# A minibinder against a pike galectin

The target is a galectin from northern pike, Esox lucius, or possibly one domain of it. The site consists mainly of β-strands near its C-terminus, together with neighbouring loops.

Target sequence: MTITVKGMVKPNAKKFALNLSKGNDIALHVNPRFDEMGKKTIVCNSMIGGRWGKEERHNTYFPFIQGNPFEMKIMCTDMEFKVAVNNIQFIDFKNRIHDLASIKMLDVHCDITLTSVDIISI

Starting design, a 92-residue minibinder: GPEPFLYIRWADGKMYVVLFFPGENDEMALLFTIPVKGFSKEEKEKLEEEYIKLFLEEAKKLGIEVESAELKREKDENGNDVLILRLKEKEN

All structures and binding outcomes here are computed predictions, not measurements. Each trial swaps one or more binder residues in the best design so far.

## The binder's third strand

Is the L31D variant predicted to bind worse than the starting design? Yes, worse. Neither design has a reliably modelled complex, so contacts cannot explain why. Aspartate is charged and forms strands less readily than leucine, and either property might matter here.

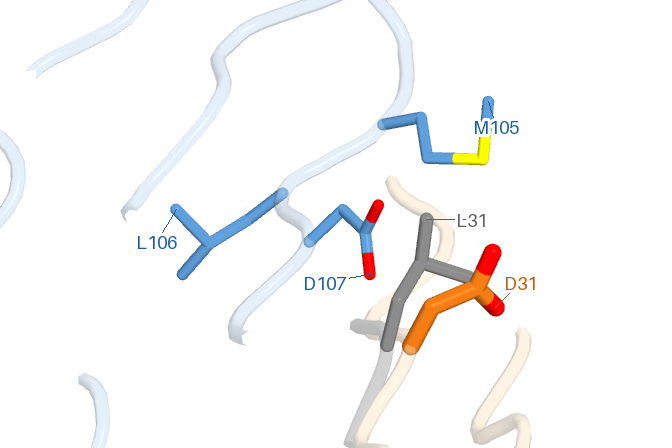
L31D near target M105, L106 and D107, with the old binder laid onto the new pose, the old side chain gray, the new one orange and target residues blue. Throughout, dashed lines are the polar contacts of just the one model drawn; only those that persist from model to model count as bonds in the text.

Do D26F and E27L together weaken predicted binding? No, it looks unaffected. Two acidic side chains on the third strand become bulky and hydrophobic, but the binder's placement stays uncertain, leaving no contacts to interpret. Neither swap is kept.

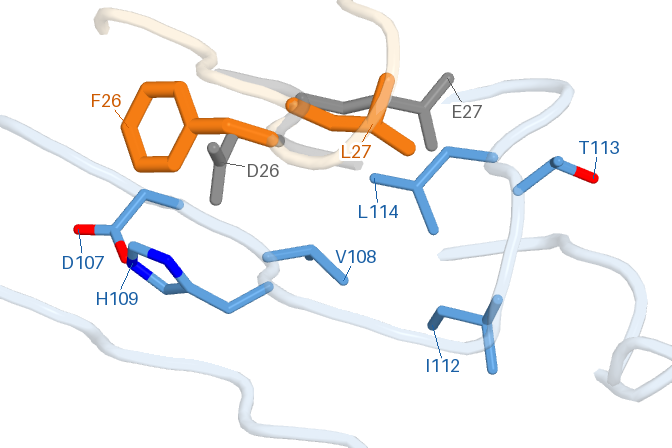
D26F and E27L near target D107, V108, H109 and L114.

Is predicted binding lower or higher after L31V? Lower. Again there is no dependable structure to consult. Valine is hydrophobic and suits strands, so the loss hints that leucine's length or shape matters. The starting design stays.

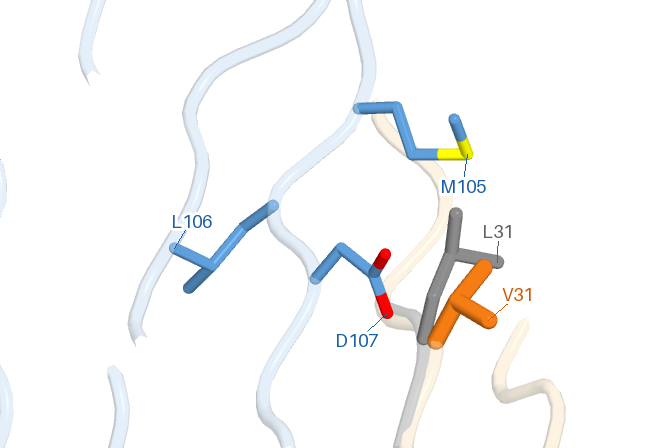
L31V near target M105, L106 and D107, with the old binder laid onto the new pose.

Is modelled binding worse or better with E27S? Far better, and the swap is kept. The previously uncertain complex now has a well-defined arrangement, in which binder S27 makes a backbone-to-backbone hydrogen bond with target V108 and rests against target L114. A small side chain plausibly lets the strands approach closely enough to pair, where glutamate, or the leucine tried earlier, may not fit.

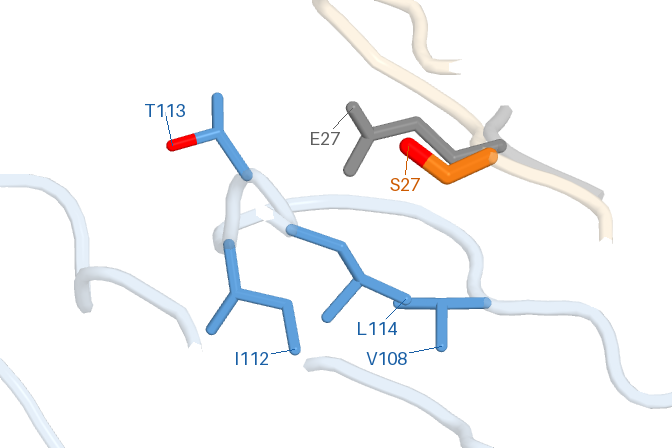
E27S near target V108, I112, T113 and L114.

What is the expected effect of A29G on binding? It is expected to diminish binding greatly. Binder A29 pairs its backbone with target L106 and lies against target V117; with glycine, the complex can no longer be placed reliably. Losing the methyl group probably costs both packing and strand stiffness, so alanine stays.

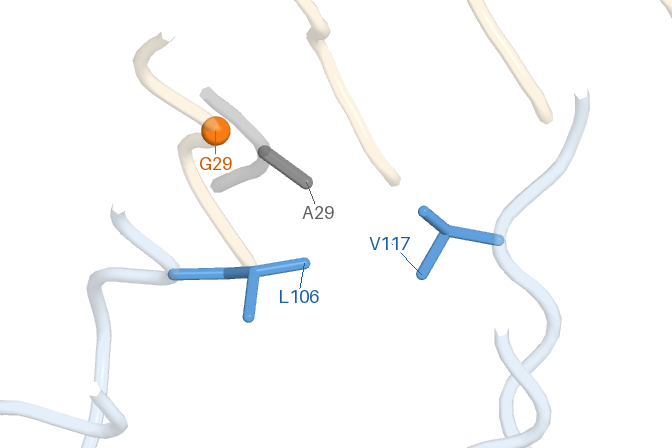
A29G near target L106 and V117.

## The first and third strands and a nearby loop

Is Y7L harmful or helpful to predicted binding? Helpful, apparently, and it is carried forward. On the binder's first strand, Y7 sits against target D118, which leucine only grazes. Elsewhere, binder D12 gains a hydrogen bond to target S121. Removing the large ring may let the binder settle more favorably, an indirect effect.

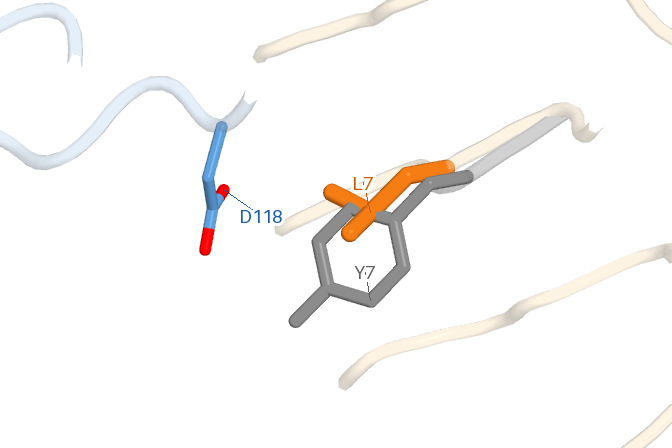
Y7L beside target D118.

Is the variant with R9Y and S27P predicted to bind worse than the best design so far? Yes, far worse, and both are dropped. Binder R9 forms a salt bridge with target D118 and a hydrogen bond to the backbone of target I119, while binder S27 pairs with target V108. After the swaps, no trustworthy arrangement emerges. Tyrosine lacks the positive charge and proline lacks the backbone NH used in strand pairing, so either or both could be responsible.

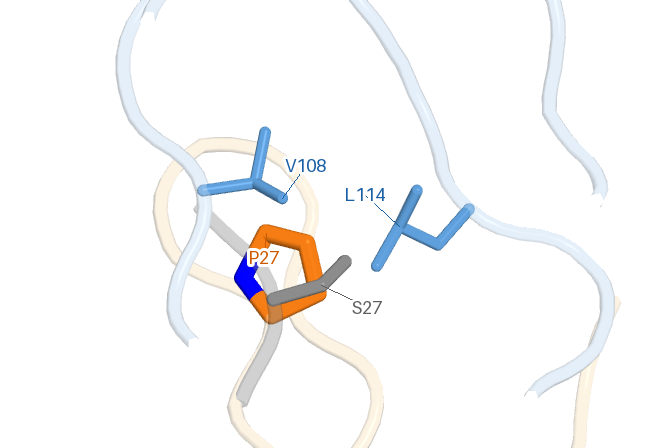
S27P near target V108 and L114.

Does D26H weaken computed binding? No, it strengthens it, and histidine is kept. Binder D26 only brushes target V108 and H109, whereas histidine lies against target H109. The ring probably offers more packing surface, and removing a negative charge near target D107 may also help.

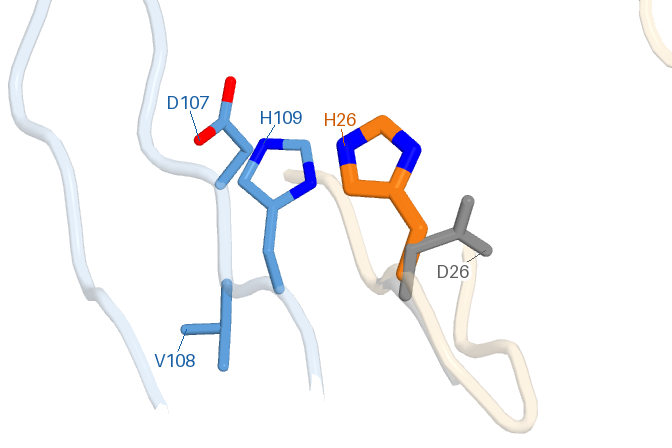
D26H near target D107, V108 and H109.

Is predicted binding lower or higher after N78K? Neither; it is essentially the same. N78, in a binder loop, makes no lasting contact with the target, and lysine just reaches target S121 and I122. Such a glancing touch seems to add little, and the swap is not kept.

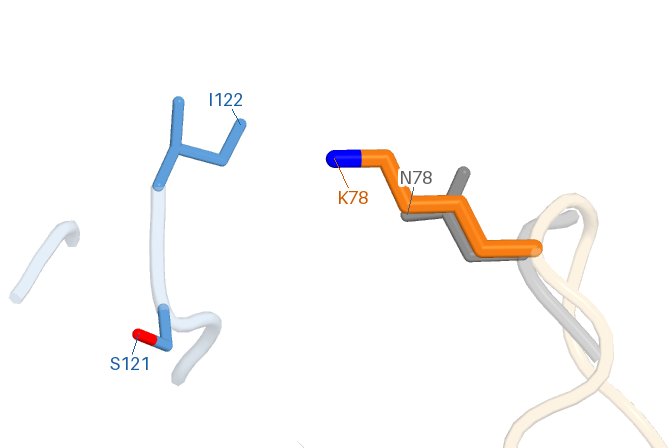
N78K near target S121 and I122.

Is modelled binding worse or better with F5V and H26Y? Better, and both are carried forward. On the first strand, valine gives up the contact that binder F5 makes with target S116. On the third, binder Y26 preserves histidine's packing against target H109 and adds both packing and a hydrogen bond with target D107. Tyrosine is the more obvious explanation, but this trial cannot separate the two swaps.

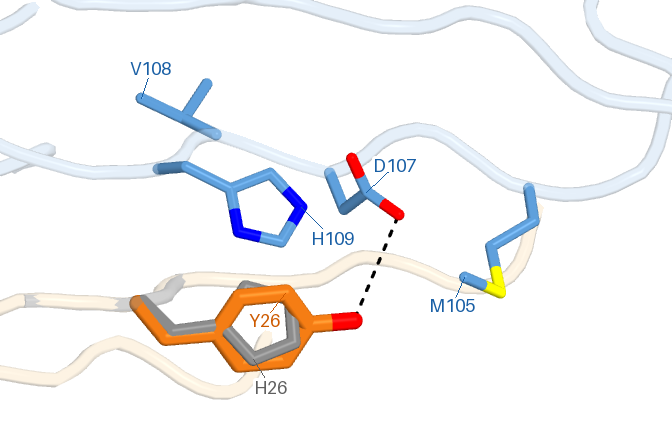
H26Y near target M105, D107, V108 and H109.

What is the expected effect of L31E on binding? It is expected to diminish binding greatly, so leucine stays. Both versions of binder residue 31 pair their backbone with target K104 and lie against target K104 and I119, so the contacts alone do not explain the drop. A likely cost is placing a negative charge in hydrophobic surroundings, consistent with L31D.

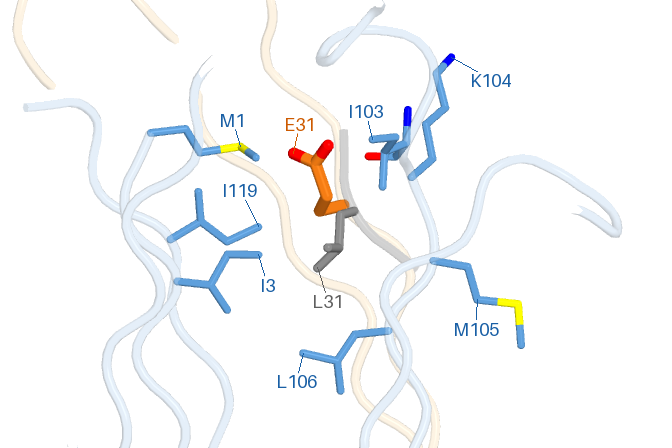
L31E among target M1, I3, K104, L106 and I119.

## The loop beside target K10 and the adjoining sheet

Are N25D and M28K together harmful or helpful to predicted binding? Neither, apparently, and they are not kept. In the binder's loop, residue 25 trades a hydrogen bond to target K10 for a salt bridge and retains its backbone bond with target C110. On the third strand, residue 28 rests against target D107 as either methionine or lysine. Exposed charge pairs often gain little because water competes for them, though the swaps could also offset each other.

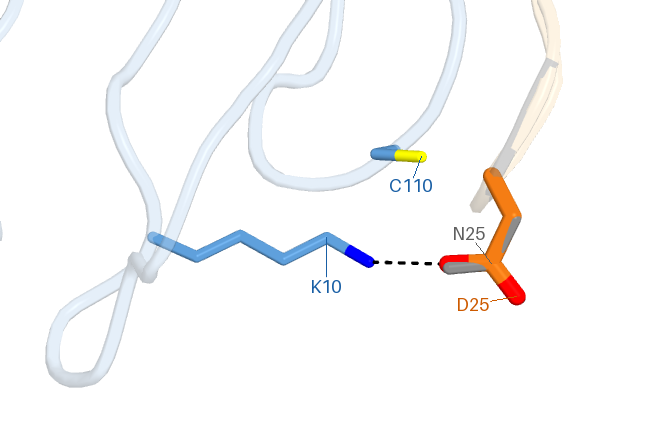
N25D near target K10 and C110.

Is the E24D variant predicted to bind worse than the best design so far? No, they are comparable, and glutamate stays. This binder loop residue keeps its backbone hydrogen bond to target K10, and aspartate adds a salt bridge with that lysine. Once more, a charge pair here brings no evident benefit.

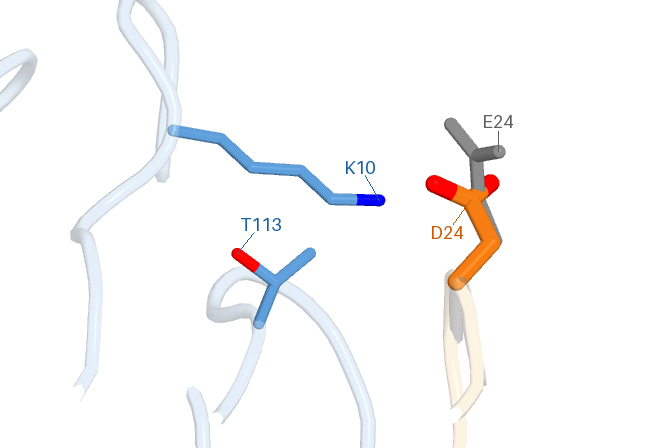
E24D near target K10 and T113.

Do L7M and Y16S weaken computed binding? No, it looks unaffected, and neither is adopted. Binder residue 7 lies against target D118 in both designs. On the second strand, binder Y16 covers target I119 and S121, while serine only skims the latter. Binder R9 also loses its packing against target I120, and binder D12 its hydrogen bond to target S121. These contacts may be dispensable, unless methionine compensates in a way the contacts do not show.

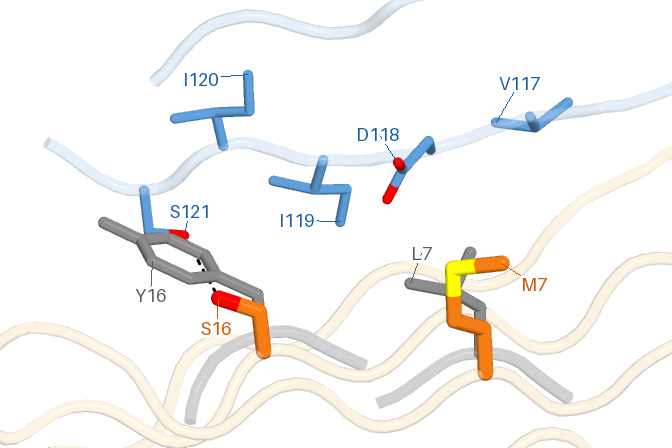
L7M and Y16S beside the target stretch from V117 to S121.

Is predicted binding lower or higher after N25V? Neither; it is essentially the same, and asparagine stays. Valine loses the hydrogen bond to target K10 but preserves the backbone bond with target C110. Together with the aspartate variant, this suggests that side-chain identity matters little at binder position 25.

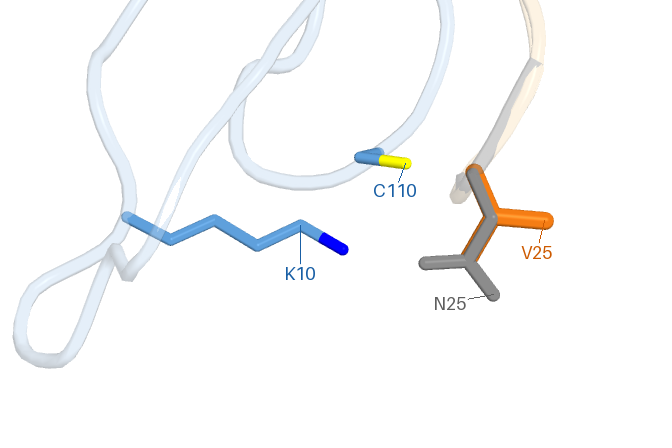
N25V near target K10 and C110.

Is modelled binding worse or better with Y26W and L31V? Far worse, and both are dropped. Tryptophan still lies against target D107 and H109 but loses tyrosine's hydrogen bond to the aspartate. Valine keeps the backbone bond with target K104 and the contact with target I119, but no longer packs against the lysine. L31V alone is unfavorable in the starting design, which makes it a suspect, though tryptophan may contribute too.

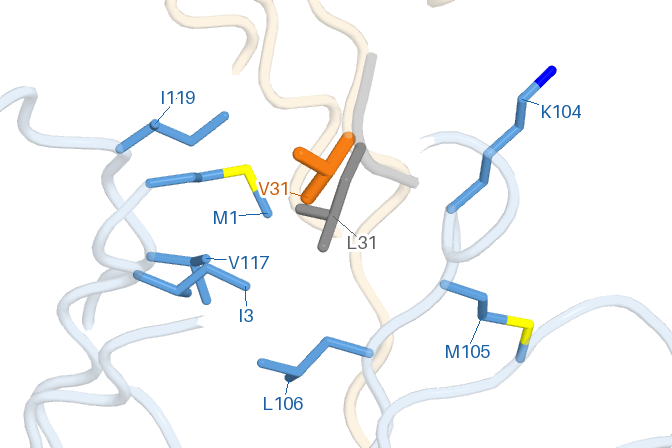
L31V among target M1, I3, K104, L106 and I119.

## The whole interface

The best design overall carries F5V, Y7L, D26Y and E27S, and is predicted to bind far better than the start.

Final sequence: GPEPVLLIRWADGKMYVVLFFPGENYSMALLFTIPVKGFSKEEKEKLEEEYIKLFLEEAKKLGIEVESAELKREKDENGNDVLILRLKEKEN

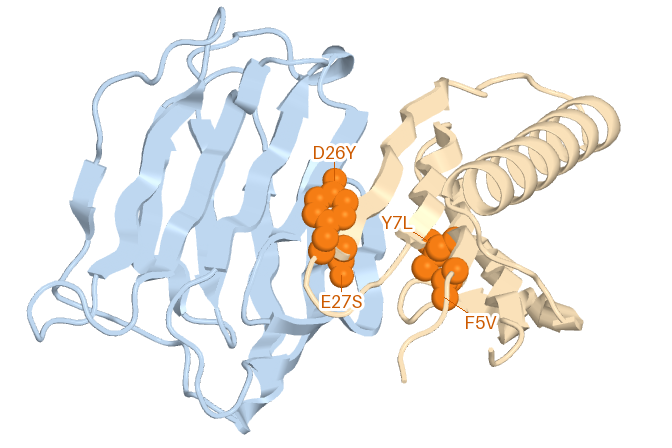
The final complex, with the target pale blue, the binder pale orange and side chains that differ from the start as orange spheres.

The predictions favor a binder strand that pairs with the target's backbone, joining binder S27, A29 and L31 to target V108, L106 and K104. They prefer small side chains at binder positions 27 and 29, with serine against target L114 and alanine against target V117. At position 31 they prefer leucine's hydrophobic reach toward target K104 and I119. At position 26 they favor a polar ring against target H109, and the best design has a tyrosine that also bonds to target D107.

Alongside this strand, leucine is favored over tyrosine at binder position 7. Binder R9 pairs with target D118, and binder V18 and F20 cover the target stretch from L114 to I119, although no trial isolates their contributions.

The predictions argue against glycine at binder position 29, acidic residues or valine at 31, and glutamate, or probably other bulky residues and proline, at 27. They give little reason to pursue extra salt bridges to target K10 or glancing contacts at the target's C-terminus.